Engineer: The target is a response regulator receiver domain-containing protein from Cyclobacterium. The site is a largely hydrophobic helix and its neighbouring loops, and the binder is a 73-residue minibinder.

Target: MEKRIFDLGGKKLLIVDDDPVVRLLLKITLTSWKNTLFEVAADGAAALKRVATTGYDLILMDLQMPVLDGFETARAIRSGQVGISNQNIPIIAISADLSEGAKAKCLHLGIDEFLLKPLDTTTLYGSIQFQLGDRLRPGNLG

Starting binder: MTKREKEALYVKEFLLQLIEEAGDLNGVSLRKVYEFYLIARDMSDEEFARIVESIKEETGVDLDLDDYDFLLN

Folding the sequences together gives this model.
């Protein structure tokens, strides 16, 4: 019943969050979006395993997780640990905490954007579209 | 109430229980669940099946949509 159609043109997302309720609410939100594929991981170690075997266009990643946190997960991806082809996947960090220390660490690790929980759908869609890049390419606007 | 509307209501009540048990019951989480309910009433069979599968994947609960009438009685 939303007045807008959210559509990612066939892109595939990975959602990384240890909270099953958060994962479920995000999956429900994304299911209402057109041409949008997604998978989930419950922690950073599971995320690295998925990235190593599946091509994702963007990662939504919680920073505070058990086992392997979001900062260490981003570091592993950016270092090429799970494949050179995956080093530059856009990563949007999601956190309940907006501390300057967390922001600085995200920037150091090459995390592309930092969003505060709780997320509204329009902000999430806009951020994902921005990081996917097609709408901001030189010459595409005309 | 249509079958899809009953199914959407069942999932809504399940989500509210999960959010309450997780300690996340607040205005934002309630709004997201309500927005789900409004969308879910109009979902295709395929879309709604993905929601049920998502619930099973995230929580381990395999919702039996035919049992919802039992819970309402």
């Amino acid at each position: 019943m939303e007045k807008r159609i959210f559509d990612l043109g066939g892109k595939k997302l990975l959602i990384v969050d240890d909270d099953p309720v958060v994962r479920l609410l995000l999956k429900i939100t994304l299911t209402s979006w057109k041409n949008t594929l997604f998978e989930v991981a419950a922690d950073g170690a599971a995320a690295l395993k998925r990235v190593a075997t599946t091509g994702y266009d963007l990662i939504l990643m919680d920073l505070q997780m058990p086992v392997l946190d979001g900062f260490e997960t981003a570091r592993a991806i950016r270092s090429g640990q799970v494949g050179i082809s995956n080093q530059n996947i856009p990563i949007i960090a999601i956190s309940a905490d907006l501390s300057e220390g967390a922001k600085a660490k995200c920037l150091h690790l090459g995390i592309d954007e930092f969003l505060l929980k709780p997320l509204d759908t329009t902000t999430l869609y806009g951020s994902i579209q921005f990081q996917l890049g097609d709408r901001l390419r030189p010459g595409n606007l005309g | 109430m249509t079958k899809r509307e009953k199914e959407a209501l069942y999932v809504k009540e399940f989500l509210l229980q999960l959010i309450e048990e997780a300690g996340d019951l607040n205005g934002v989480s309630l709004r997201k669940v309500y927005e789900f309910y409004l969308i879910a009433r109009d979902m295709s069979d395929e879309e709604f099946a993905r929601i049920v599968e998502s619930i099973k994947e995230e929580t381990g609960v395999d919702l039996d949509l035919d049992d919802y009438d039992f819970l309402l009685n």

Analyst: Every structure and outcome here comes from computation, with no experimental measurement behind it. At the start, binder L15, F36, I51 and I55 cover target L24 and I28, while binder E57 and E58 form salt bridges with target K27.

Engineer: Changes are always in the binder. What does L18→E + R50→Y do?

Analyst: It underperforms badly in silico. L18 in helix 1 grazes target V21 and L24, and R50 in helix 3 rests on target T31. The variant has no reliable pose, and neither change can be singled out.

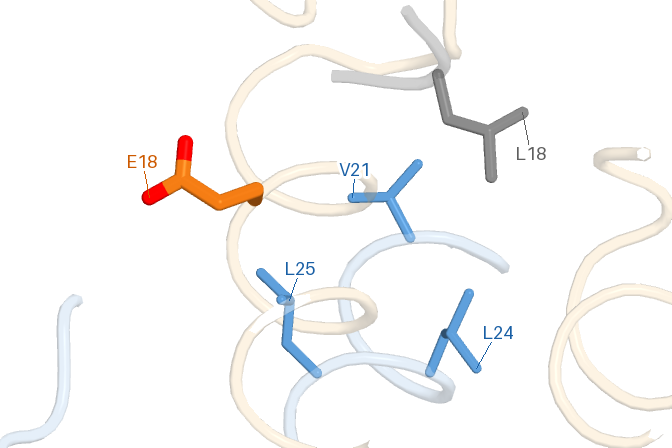
L18→E overlaid on the earlier pose near target V21, L24 and L25, with the old side chain gray, the new one orange and target residues blue. Only one of the repeated predictions is pictured each time, with dashes for its possible hydrogen bonds; the text goes by what most predictions agree on, which may be fewer bonds.

Engineer: And L18→R alone?

Analyst: That is expected to reduce affinity sharply, again without a dependable pose. Both charges fare poorly here, suggesting that leucine is needed beside the hydrophobic patch or within the binder's own fold.

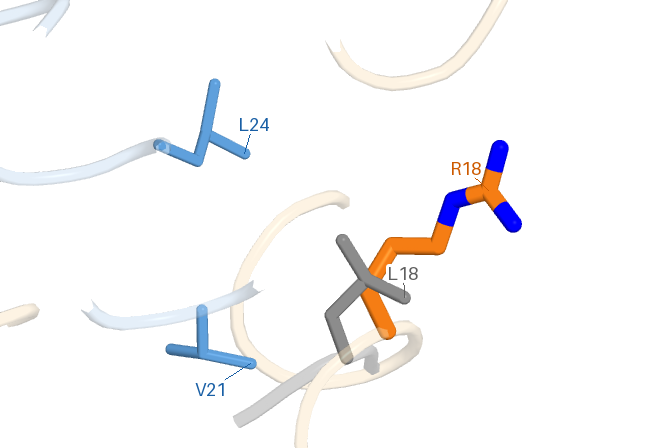
L18→R beside target V21 and L24.

Engineer: What about D24→Y, in the loop after helix 1?

Analyst: It outperforms the start in silico and becomes the working design. The aspartate sits near target D19, a like charge. Tyrosine instead hydrogen-bonds to that residue and lies against target V21 and V22, probably both relieving repulsion and adding packing.

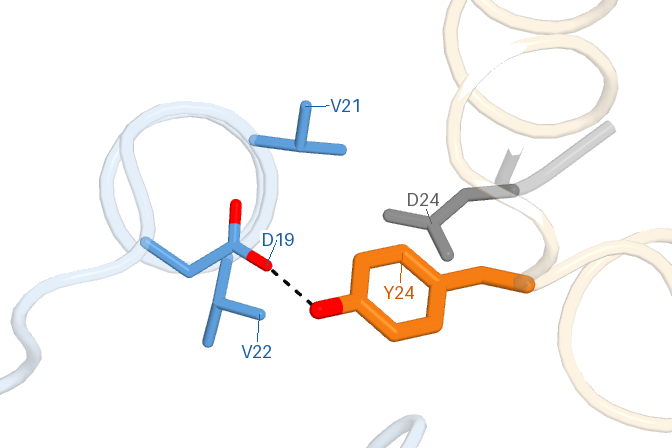
D24→Y with target D19, V21 and V22.

Engineer: How does I19→L + M43→S fare?

Analyst: The pair is expected to enhance affinity, and both changes are kept. Position 19 in helix 1 loosens its contact with target L25, and loop position 43 lets go of target S32. Other contacts shift both ways, leaving the gain unexplained.

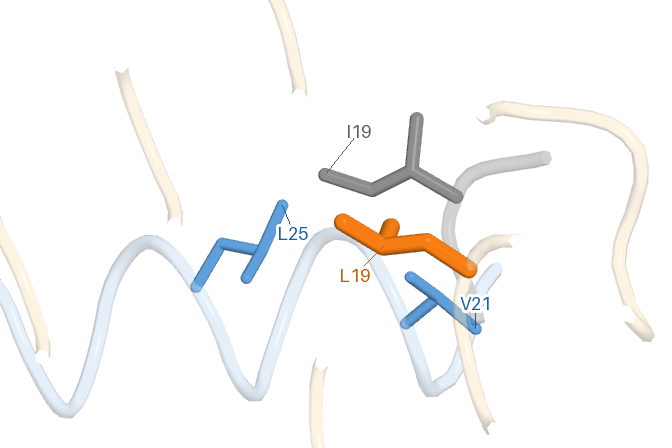
I19→L near target V21 and L25.

Engineer: What comes of K32→I + L38→F in helix 2?

Analyst: This variant underperforms the working design in silico. K32 hydrogen-bonds to target T121 and the backbone of target L119; isoleucine trades those bonds for packing against target L25 and I28. Position 38 has no stable target contact either way. Either change could be responsible.

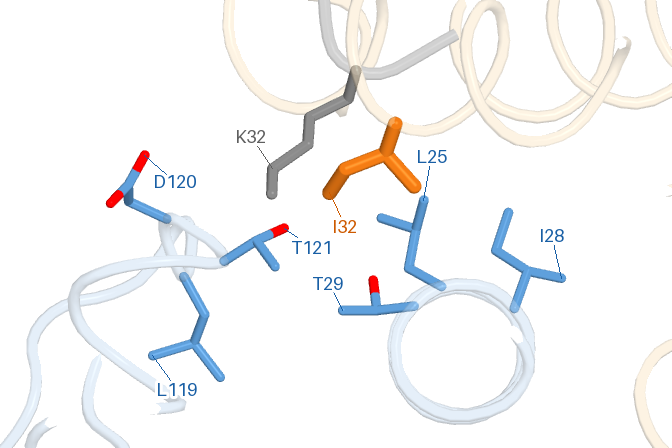
K32→I among target L25, I28, L119 and T121.

Engineer: And F36→L, on the same helix?

Analyst: Leucine outperforms phenylalanine in silico and joins the working design. Both touch target L25, I28 and T29, so the contacts offer little explanation. The smaller side chain may simply fit more comfortably.

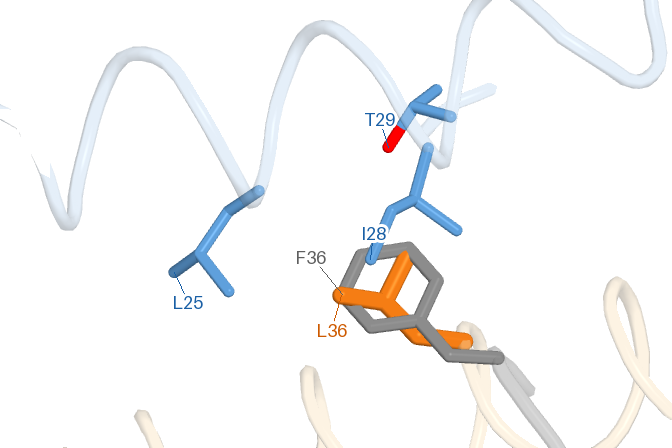
F36→L against target L25, I28 and T29.

Engineer: What happens with E35→H + L36→F?

Analyst: A large reduction in affinity is expected, and no trustworthy pose emerges. E35 only brushes target T121, while L36 sits against the target helix. Earlier designs dock with phenylalanine, so histidine or the combination probably adds to the damage.

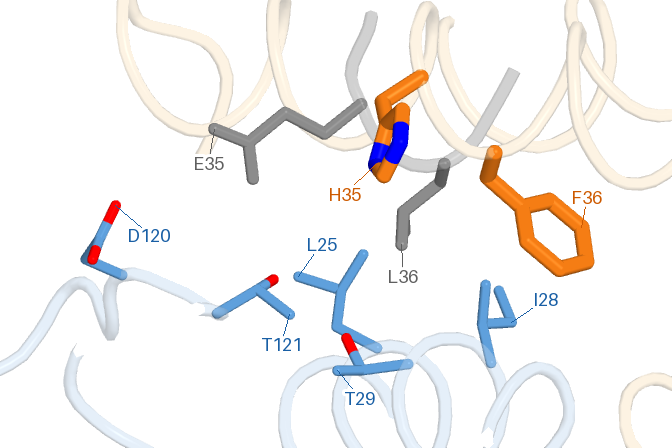
E35→H + L36→F near target L25, I28, T29 and T121.

Engineer: What if S43→M restores the loop methionine?

Analyst: It performs about the same in silico, so serine stays. Methionine reaches target T31 and S32, which serine does not, but binder I39 loses target S32 and binder E47 loses a salt bridge to target K34. The tie hints that I19→L drove the earlier paired gain.

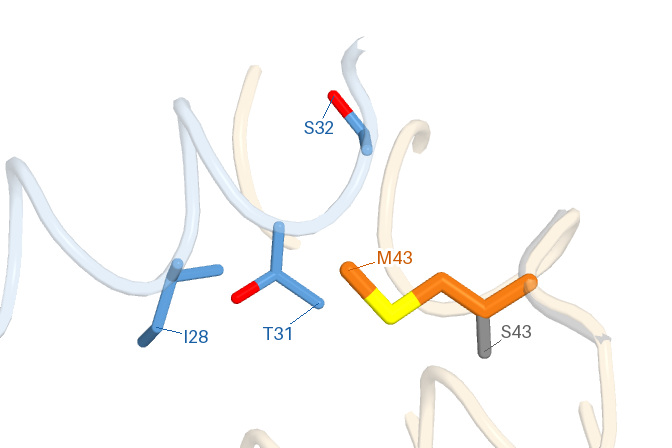
S43→M beside target I28, T31 and S32.

Engineer: How about L36→S + E57→L?

Analyst: Together they are expected to reduce affinity. Serine keeps target I28 but loses target L25 and T29, and leucine at 57 cannot form the salt bridge to target K27. Both losses plausibly matter.

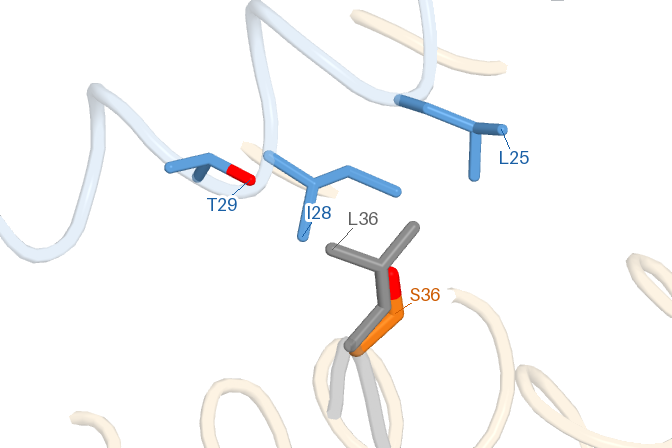
L36→S with target L25, I28 and T29.

Engineer: And E47→W + E58→Q in helix 3?

Analyst: That underperforms severely in silico, with no credible pose. In the working design, E47 pairs with target K34, and E58 with target R23 and K27. Removing both acids probably spoils the charge match, though tryptophan's bulk could also interfere.

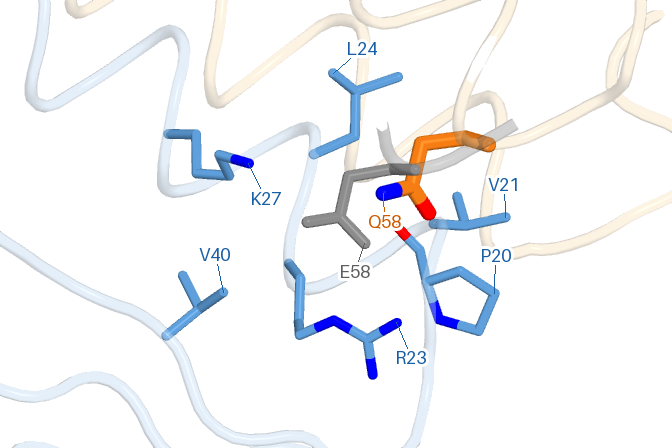
E58→Q overlaid on the earlier pose, near target P20, R23, L24 and K27.

Engineer: Where does Y24→R + E47→V land?

Analyst: Predicted affinity is essentially unchanged, and neither is kept. Arginine replaces tyrosine's hydrogen bond and packing with a salt bridge to target D19. Valine still touches target T31 but gives up the bridge to target K34. The changes may each be neutral, or may cancel.

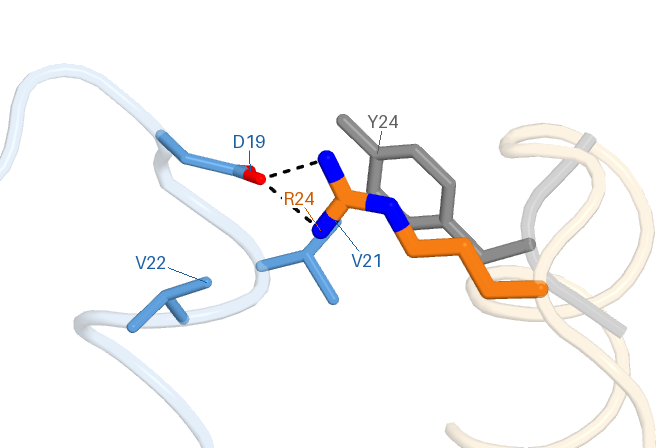
Y24→R with target D19, V21 and V22.

Engineer: What does K32→I + S43→M give?

Analyst: It outperforms the working design in silico, and both changes carry forward. Isoleucine gives up the hydrogen bond to target L119 and settles against target L25 and I28, while methionine only skims target R4, T31 and S32. Since S43→M alone is neutral, isoleucine likely supplies the gain, at least alongside methionine. Its earlier setback may reflect L38→F, or the phenylalanine then at 36.

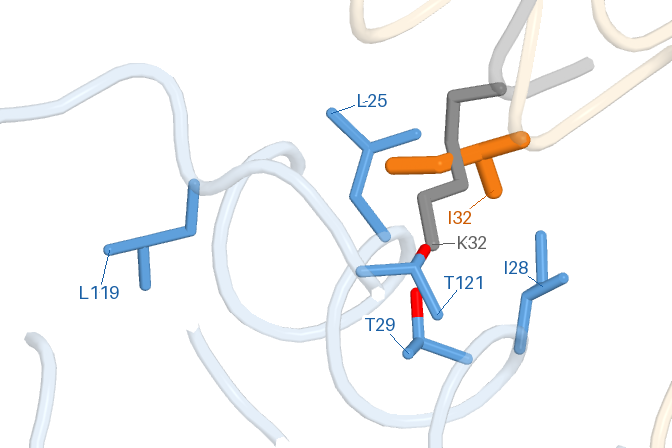
K32→I with the old binder overlaid on the new pose, near target L25, I28 and L119.

Engineer: And S29→M in helix 2?

Analyst: Methionine is expected to reduce affinity. Serine lies against target L25, whereas the longer side chain reaches target P118. Binder L19 and I32 also lose target L25, suggesting that the extra bulk displaces its neighbours.

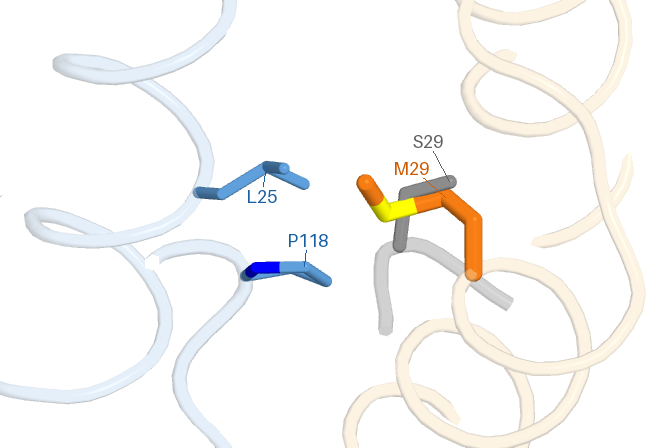
S29→M with the old binder overlaid on the new pose, beside target L25 and P118.

Engineer: What is the effect of R50→E?

Analyst: It underperforms by a wide margin in silico. Arginine lies against target T31 and F38, and glutamate keeps only the threonine. Losing the aromatic contact may matter, as may adding another acid to an already acidic helix.

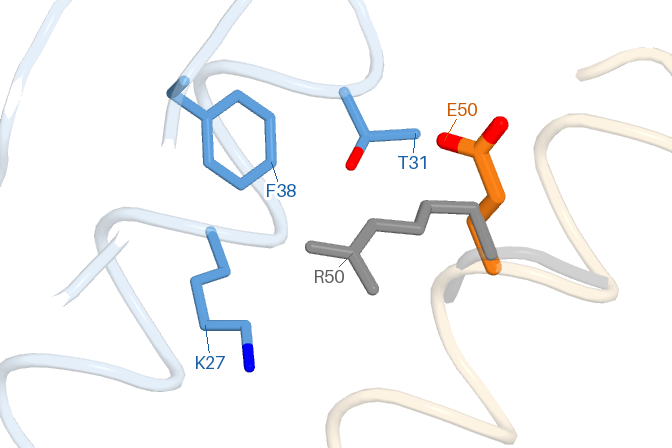
R50→E near target K27, T31 and F38.

Engineer: And R50→K?

Analyst: Lysine is also expected to reduce affinity, though less steeply. It keeps the charge but misses target F38 and hardly meets target T31. Arginine's reach and flat guanidinium group seem to matter as well as its charge.

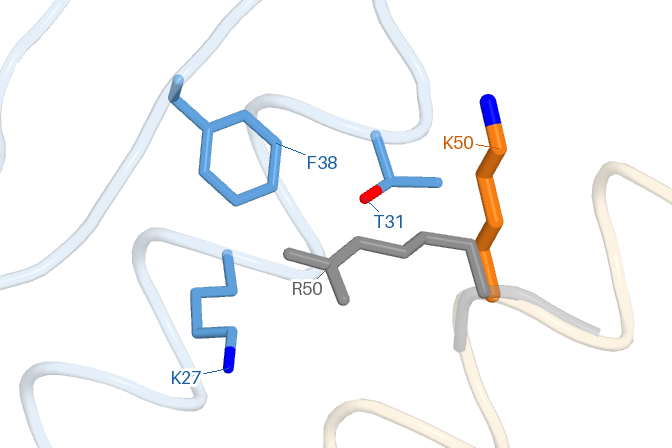
R50→K near target K27, T31 and F38.

Engineer: How does I55→L + E57→I compare?

Analyst: In silico, it greatly underperforms the working design. Position 55 still contacts target L24, but position 57 loses its salt bridge to target K27, and binder I32 leaves target L25 and I28. Both variants lacking E57 do poorly, which suggests the bridge matters, although neither isolates it.

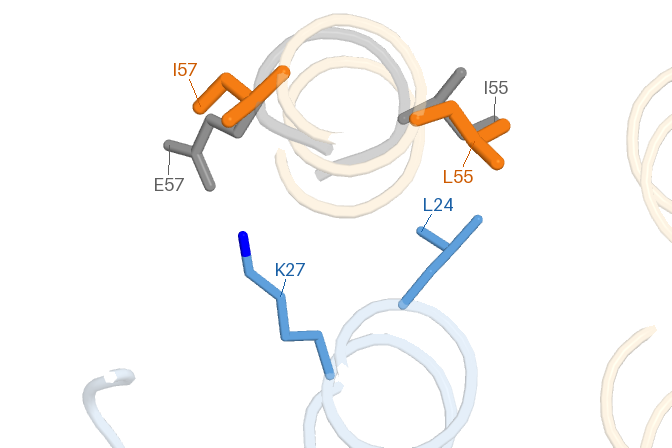
I55→L + E57→I beside target L24 and K27.

Engineer: What about L36→A + I39→P?

Analyst: These are expected to reduce affinity substantially. Alanine scarcely reaches target I28, where leucine packs, and proline loses isoleucine's contacts with target R4 and S32. Proline may also distort helix 2, but the effects cannot be separated.

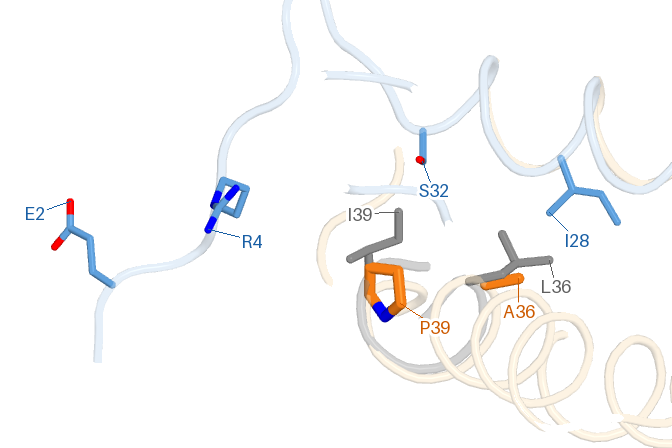
L36→A + I39→P near target R4, I28 and S32.

Engineer: Which design comes out best overall?

Analyst: The one carrying I19→L + D24→Y + K32→I + F36→L, with position 43 back at its original methionine. It far outperforms the start in silico, and its interface is predicted with confidence.

Final binder: MTKREKEALYVKEFLLQLLEEAGYLNGVSLRIVYELYLIARDMSDEEFARIVESIKEETGVDLDLDDYDFLLN

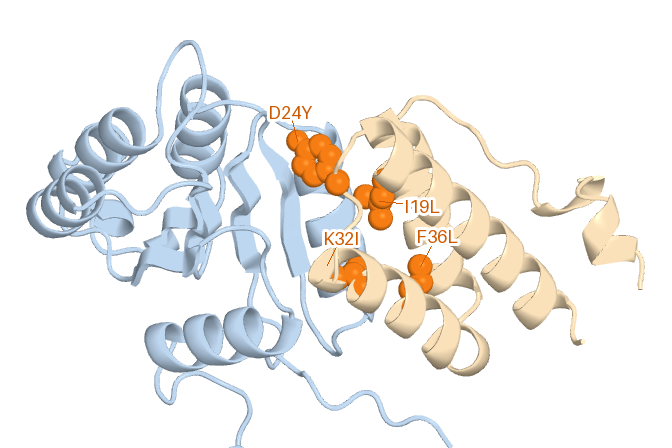
The final complex, with the target pale blue, the binder pale orange and side chains that differ from the start as orange spheres.

Engineer: So what does this target want from a binder?

Analyst: The predictions favor aliphatic side chains over target L24, L25 and I28, supplied by binder L15, L19, I32, L36, I51 and I55. Leucine is preferred to phenylalanine at 36, while the benefit of isoleucine at 32 depends on context.

Around that core, they favor a partner for target D19 at binder position 24, either tyrosine or possibly arginine. They also favor arginine at 50 against target T31 and F38, and apparently glutamates at 57 and 58 facing the basic patch of target R23 and K27.

They disfavor charge at binder position 18, an acid at 24 or 50, and methionine's bulk at 29. On the weaker evidence of paired changes, very small residues at 36 and proline at 39 are also best avoided.